An isoleucine flanked by a proline and an aspartate lies on one strand of the binding site in the target, a DUF6916 domain-containing protein from Acaryochloris. The binder is a helical minibinder of 66 residues. All structures and binding outcomes described here are computed, and none is measured.

Target sequence: MRLAELTQSQFSDYLGDAFRIEGELEACLNLQLIEATHLSSGRHTKSNGQRPEPFALVFQGPQTSPLDQATYQLQHEHLGELPVFLVPIDQDEEGVYYEAIFN

Starting binder: DEEMREDFRKIRHAYVFGEAPKETLLEMLKEFEEKYRERIEEMSGSKREFKRKMIRNLREEIERMQ

Folding the sequences together gives this model.
């Protein structure tokens, strides 16, 4: 599946799922998808046909392996391999949180 | 802290979608830093460094705007 064709609804079906980081670390690192939301930025592309609305994903990962801001290859059972730019946005006792914006 | 996270996300979203000029984004980030400065200083060292790096990354991205 191509990145430009991804929509919020395709990810919302997989809320709670693990996405595995492939080939970046010696340990398997799972991120849990905990948010998939439309962004109401005021940006308009109606004249461009059926372009997907921008959306944000939030992933939760372990505190013991915090990731730097970078693009990672994420693997998912149904979505396959996806290059995703992850931005750390928070850390608490439950984990580290990363946002990915699909614009 | 949900308030801090959501305040940070608002600035980042404005940056990503070009909703404010560079100078406005830098001022928003400065105000964010001032609002949360004491809370961040009181965090454990690793959490404090995480927040500092988070802010620094966004500042560096904004500074590279045309």
């Amino acid at each position: 599946m191509r990145l430009a064709e991804l929509t919020q609804s395709q990810f919302s079906d997989y809320l709670g799922d693990a996405f595995r980081i492939e080939g970046e670390l010696e340990a398997c690192l799972n991120l849990q998808l905990i948010e998939a939301t439309h962004l109401s930025s005021g940006r308009h592309t109606k004249s461009n046909g059926q372009r997907p609305e921008p959306f944000a994903l939030v992933f939760q990962g372990p505190q013991t392996s915090p990731l730097d801001q970078a693009t990672y290859q994420l693997q998912h059972e149904h979505l396959g391999e996806l290059p995703v730019f992850l931005v750390p946005i928070d850390q608490d006792e439950e984990g580290v949180y990363y946002e990915a914006i699909f614009n | 802290d949900e308030e801090m996270r959501e305040d940070f996300r608002k600035i980042r979203h404005a940056y990503v979608f070009g909703e404010a000029p560079k100078e406005t984004l830098l001022e928003m980030l400065k105000e964010f830093e001032e609002k949360y400065r004491e809370r961040i200083e009181e965090m454990s060292g690793s959490k404090r460094e995480f927040k500092r790096k988070m802010i620094r990354n966004l500042r560096e991205e904004i500074e590279r705007m045309q």

That isoleucine, Ile89, touches both helix 1 and helix 3 of the binder. Helix 1 also meets target Val87, Ile101, Leu39 and the acidic Glu35 and Glu99, while helix 3 runs past target Pro88, Asp90, Gln91, Asp68 and Gln69. Each design modifies the running best, initially the starting binder, and is compared with it.

Applied to the starting binder, E61H is predicted to strongly disfavor binding. Glu61, in helix 3, hydrogen-bonds to target Gln69, and the variant yields no reliable pose. The shorter, more rigid histidine may be unable to reproduce that bond.

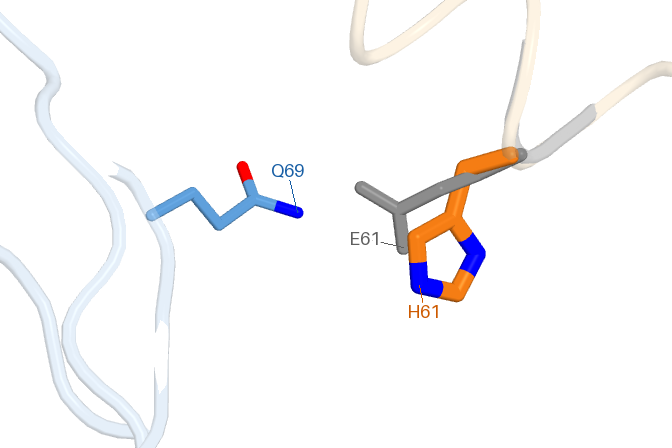
E61H near target Gln69, overlaid on the earlier pose, with the old side chain in gray, the new one in orange and target residues in blue. Throughout, dashed lines are the polar contacts of just the one model drawn; some don't hold up in repeat predictions, and the text doesn't count them.

F8G/H13Y greatly weakens predicted binding. In helix 1, Phe8 rests against target Ile89, whereas Gly8 makes no lasting contact. His13 hydrogen-bonds to target Glu99, while Tyr13 lies against Pro54 and Ile101 in a shifted pose. Glycine removes hydrophobic surface and tends to destabilize helices, but this design cannot separate the two substitutions.

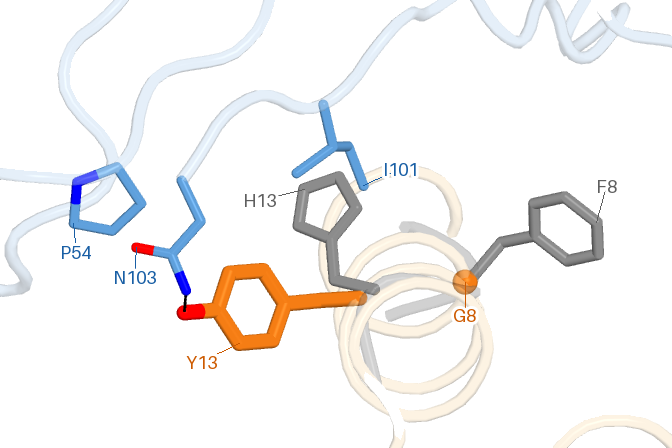
F8G/H13Y with target Pro54, Ile101 and Asn103, the old binder overlaid on the new pose.

The modelled effect of R12K/F50K on target engagement is a large reduction. Arg12, in helix 1, lies against target Val87, and Phe50, in helix 3, covers Pro88, Asp90, Gln91 and Val96. The variant cannot be placed with confidence, so the contribution of each lysine is unknown.

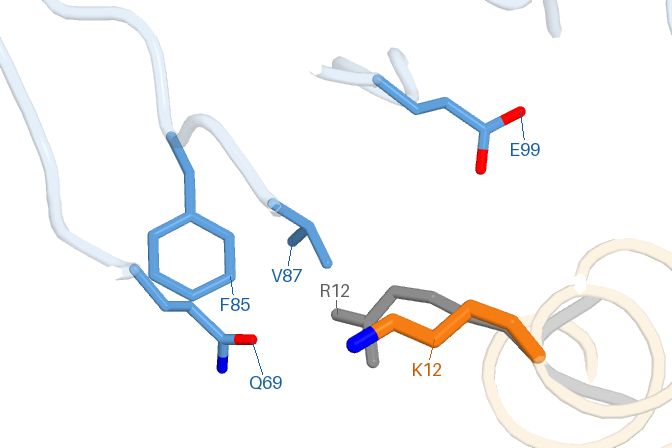
R12K overlaid on the earlier pose, with target Gln69, Phe85, Val87 and Glu99.

Next to the running best, the F50R variant is expected to bind far worse. Arg50 hydrogen-bonds to target Gln91 and touches Pro66, but abandons the phenylalanine's contacts with Pro88, Asp90 and Val96. A charged group appears to be a poor replacement for nonpolar packing here, despite the nearby aspartate.

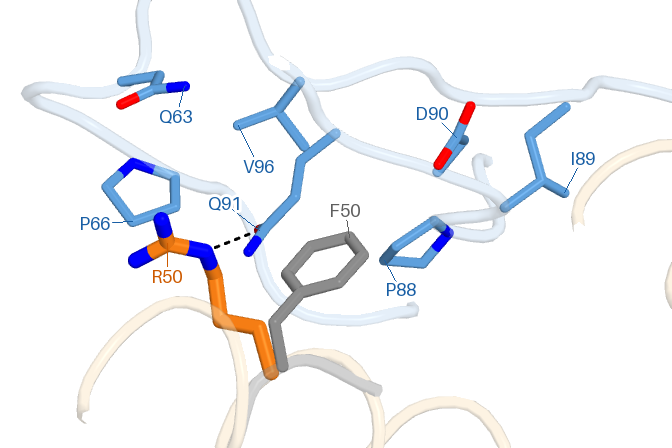
F50R with nearby target residues, including Pro66, Pro88, Asp90, Gln91 and Val96.

The R9H variant loses much of its predicted affinity. From helix 1, Arg9 forms salt bridges with target Glu35 and Glu99 and also touches Ile89. No dependable pose emerges with histidine, which is shorter and mostly uncharged, and so probably cannot bridge the two carboxylates.

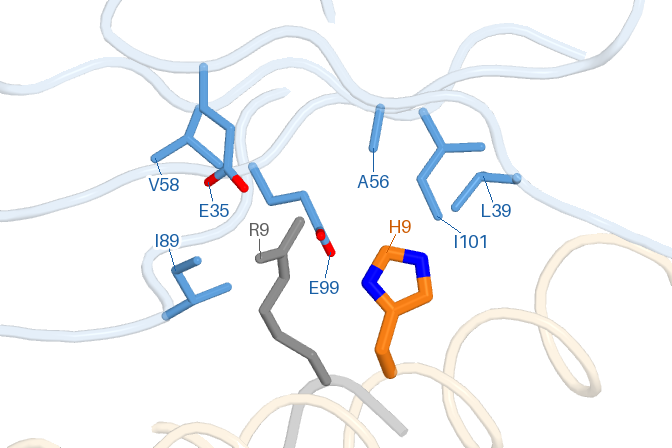
R9H with surrounding target residues, including Glu35, Ile89 and Glu99.

Applied to the running best, K47R/F50L favors binding in the model. In helix 3, Lys47 only grazes target Gln91, whereas Arg47 hydrogen-bonds to its backbone and forms a salt bridge with Asp90. Leu50 keeps the contacts with target Pro88 and Asp90, trading Gln91 and Val96 for Ile89. In helix 1, Arg5 switches from target Asp90 to Glu35, and His13 gains a hydrogen bond to the Ser40 backbone. Neither substitution can be credited alone, and both are carried forward as the new running best.

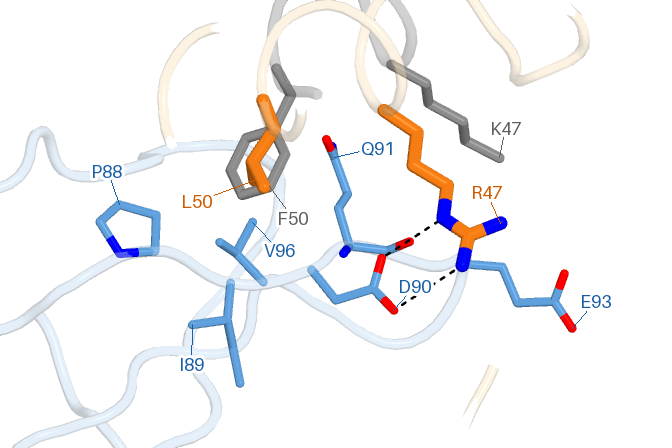
K47R/F50L with nearby target residues, including Pro88, Ile89, Asp90 and Gln91.

E60R is computed to weaken binding sharply. Glu60, in helix 3, has no persistent contact with the target, yet the variant gives no trustworthy pose. The contacts do not explain this result, although the charge reversal could disturb the binder itself.

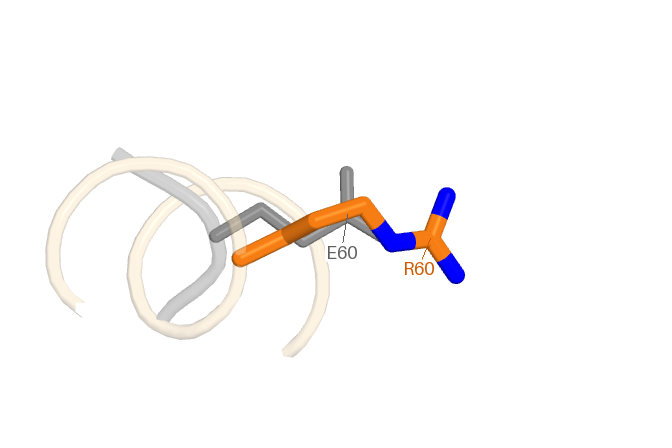
E60R, with no target residue close enough to be drawn.

With R12V, predicted target engagement falls far below that of the running best. Arg12 now spans target Val87 and Ile101, while Val12 reaches only Ile101. Binder His13 also loses target Leu39 and Ser40. Valine is probably too short for this position, and its branching near the backbone is unfavorable in a helix.

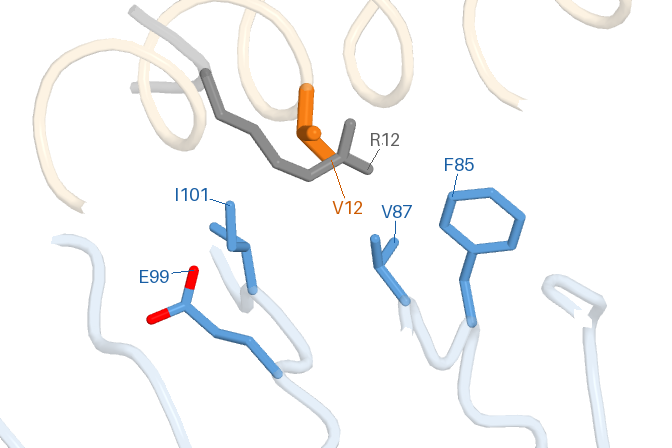
R12V with target Phe85, Val87, Glu99 and Ile101.

Compared with the running best, the R47M variant is predicted to bind much worse. Met47 lies against target Gln91 and Asp92 but forms neither the Asp90 salt bridge nor the hydrogen bond to the Gln91 backbone. This suggests that the position needs arginine's polar head as well as its length.

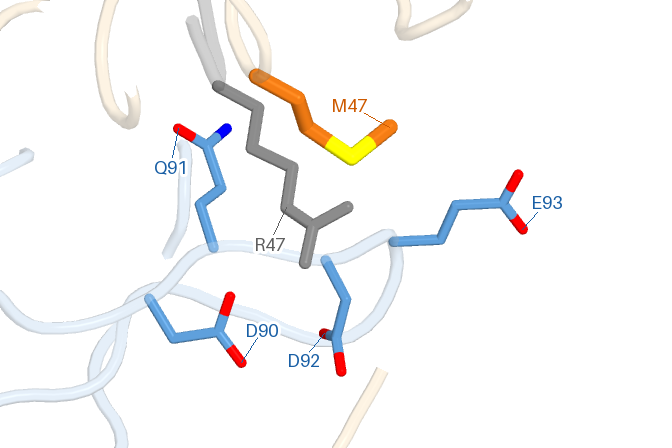
R47M with target Asp90, Gln91, Asp92 and Glu93.

The N57R variant shows a large loss of computed affinity. Asn57, in helix 3, sits against target Gln69, whereas Arg57 only brushes Asp68 and Gln69. The pose moves, and binder His13 and Glu19 lose their hydrogen bonds to the backbone of target Ser40 and Gly42. The longer side chain may not fit this space.

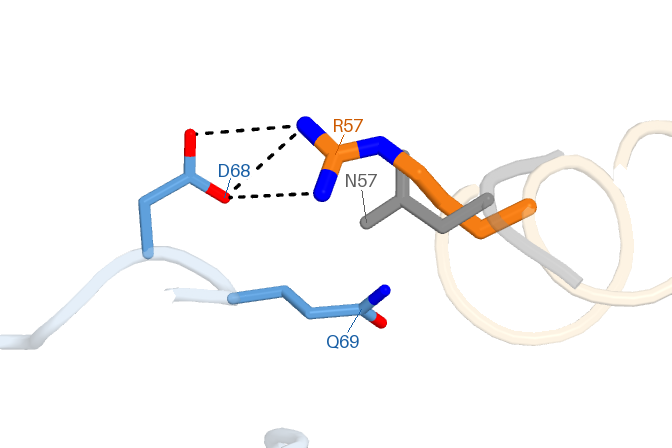
N57R with target Asp68 and Gln69.

Introduced into the running best, L50N is expected to strongly disfavor binding. Asn50 hydrogen-bonds to target Gln91 but gives up the leucine's packing against Pro88, Ile89 and Asp90. As with arginine at this position, a bond to Gln91 apparently does not compensate for lost nonpolar contact.

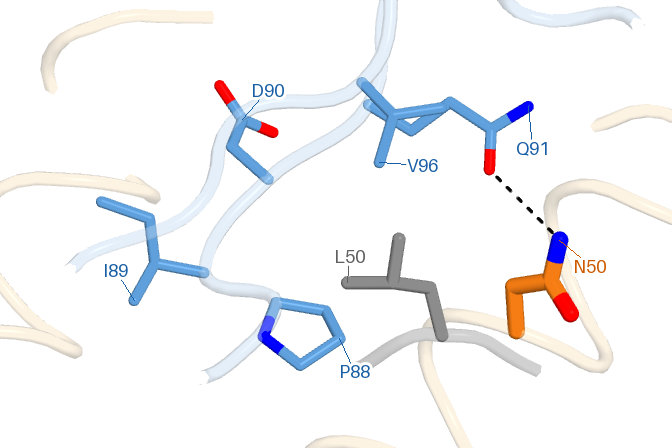
L50N with target Pro88, Ile89, Asp90, Gln91 and Val96.

F17V/L50A greatly weakens modelled binding. Phe17, at the end of helix 1, contacts target Pro54, Ile101 and Asn103, while Val17 reaches only Leu39. Ala50 leaves the target's Pro88 to Asp90 stretch and scarcely meets Gln91, and binder Arg47 loses its salt bridge. Both substitutions remove hydrophobic bulk, so either or both could be responsible.

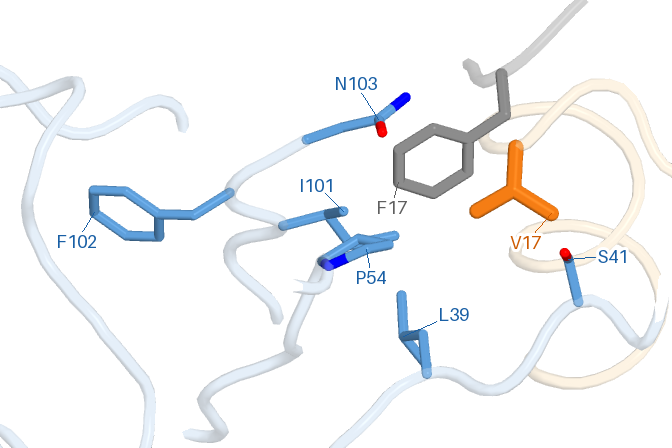
F17V with surrounding target residues, including Leu39, Pro54, Ile101 and Asn103.

The predicted effect of K53H is a steep drop in target engagement. Lys53, in helix 3, forms a salt bridge with target Asp68, and the variant has no well-defined pose. As at position 9, histidine probably lacks the reach and charge to pair with the carboxylate.

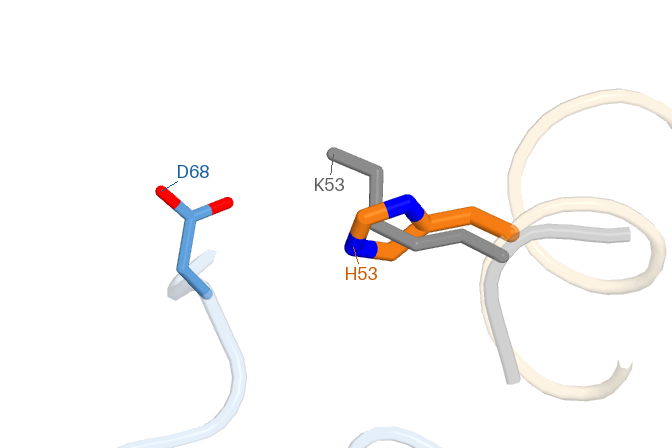
K53H with target Asp68.

Next to the running best, the R9L/V16D variant is computed to bind far worse. Leu9 forfeits the salt bridges to target Glu35 and Glu99, making only marginal contact with Ile89 and Glu99. In helix 1, Asp16 still touches target Ile101, as Val16 does, but sets a charge against a nonpolar side chain. The pose shifts, and either substitution could contribute to the loss.

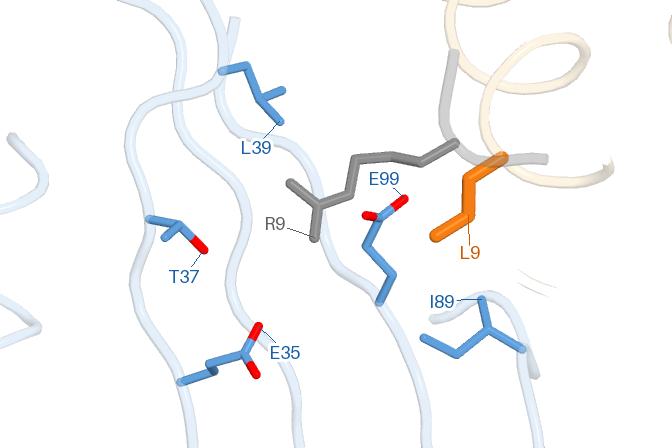
R9L with target Glu35, Thr37, Leu39, Ile89 and Glu99.

The H13Y variant roughly keeps its predicted affinity. Tyr13 retains the histidine's contact with target Leu39, adds Pro54, and hydrogen-bonds to the backbone of Gly42 instead of Ser40. This tolerance points to F8G as the main liability in F8G/H13Y, although that pair is built on the starting binder. The running best retains His13.

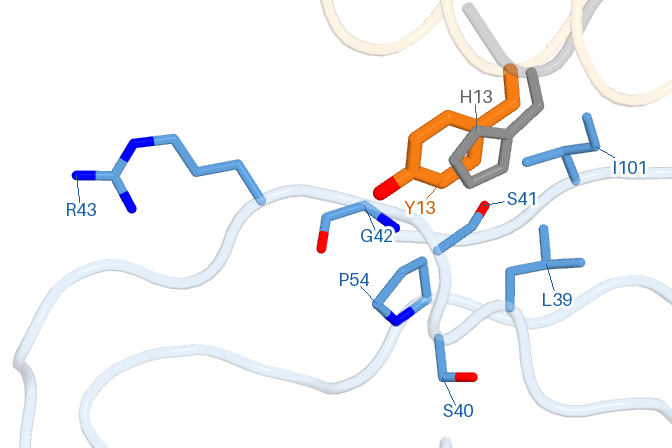
H13Y with nearby target residues, including Leu39, Ser40, Gly42 and Pro54.

Applied to the running best, E19T/L50M disfavors binding in the model. Glu19, in the loop after helix 1, hydrogen-bonds to the backbone of target Gly42, whereas Thr19 only skims Ser41. Met50 contacts target Asp90 and Gln91 but not Pro88 or Ile89. The loss is smaller than with L50N, perhaps because methionine stays nonpolar, though the accompanying substitution clouds that comparison.

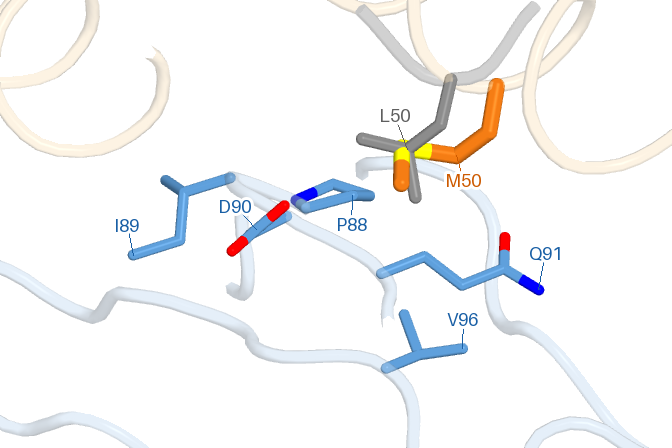
L50M with target Pro88, Ile89, Asp90, Gln91 and Val96.

R12M weakens predicted binding, though less than R12V does. Met12 keeps the arginine's contacts with target Val87 and Ile101 and adds Glu99. However, binder His13, Glu19 and Glu61 lose their hydrogen bonds to the target. Length seems to supply part of what this position needs, and arginine's charge may help near Glu99 even without a salt bridge.

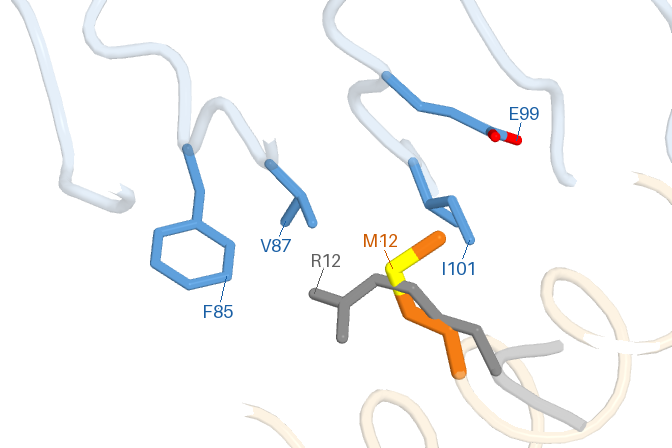
R12M with target Phe85, Val87, Glu99 and Ile101.

With F17L, modelled target engagement improves on the running best. Leu17 keeps the phenylalanine's contacts with target Pro54 and Asn103 and exchanges Ile101 for Leu39. Binder Phe8 regains target Ile89 and Arg5 returns to Asp90, but both changes also occur in weaker designs and so are unlikely to explain the gain. Leucine may fit this patch better than the rigid ring while keeping a reach that valine lacks. The substitution is carried forward.

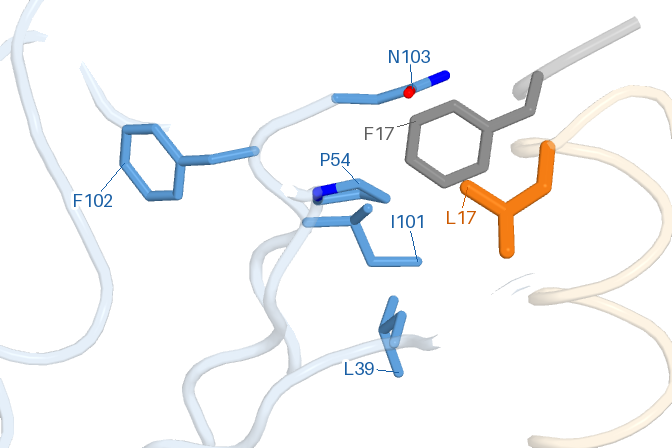
F17L with target Leu39, Pro54, Ile101, Phe102 and Asn103.

The best design overall is F17L/K47R/F50L, which is predicted to bind better than the starting binder and has a confidently modelled interface.

Final binder: DEEMREDFRKIRHAYVLGEAPKETLLEMLKEFEEKYRERIEEMSGSRRELKRKMIRNLREEIERMQ

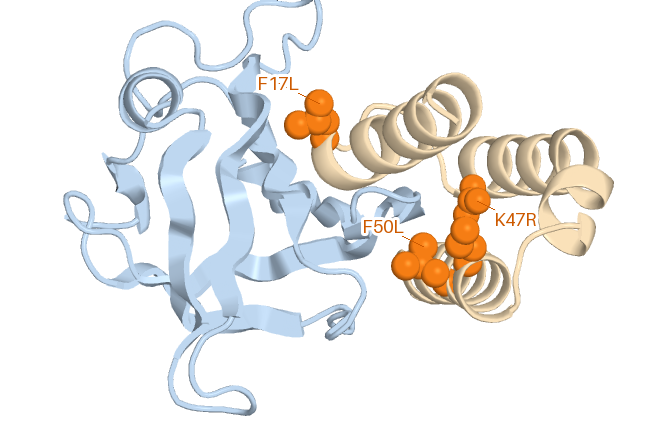
The final complex, with the target in pale blue, the binder in pale orange and the side chains that differ from the start as orange spheres.

For this target, the predictions favor hydrophobic packing bordered by long, basic side chains. Leucine is the preferred residue at binder position 17, against target Leu39, Pro54 and Asn103, and at position 50, beside the Pro88 to Asp90 stretch, although in the final model Leu50 contacts only Asp90. Binder Phe8 and Met54 cover target Ile89, Val16 meets Ile101, and Arg12 does better over Val87 than either valine or methionine. Position 13 accepts histidine or tyrosine.

Around this packing, the predictions favor binder Arg9 between target Glu35 and Glu99, Lys53 opposite Asp68, and Arg47 at the Gln91 backbone. Binder Arg5 and Lys51 pair with target Asp90 in the final model, though neither is varied, and Asn57 and Glu61 are best retained beside target Gln69. The models argue against polar or charged side chains at position 50, against replacing the salt-bridging residues with histidine or nonpolar ones and, less directly, against very small residues at positions 8, 17 and 50. Extra positive charge is no general remedy on this acidic surface, since arginine at position 50, 57 or 60 sharply reduces predicted binding.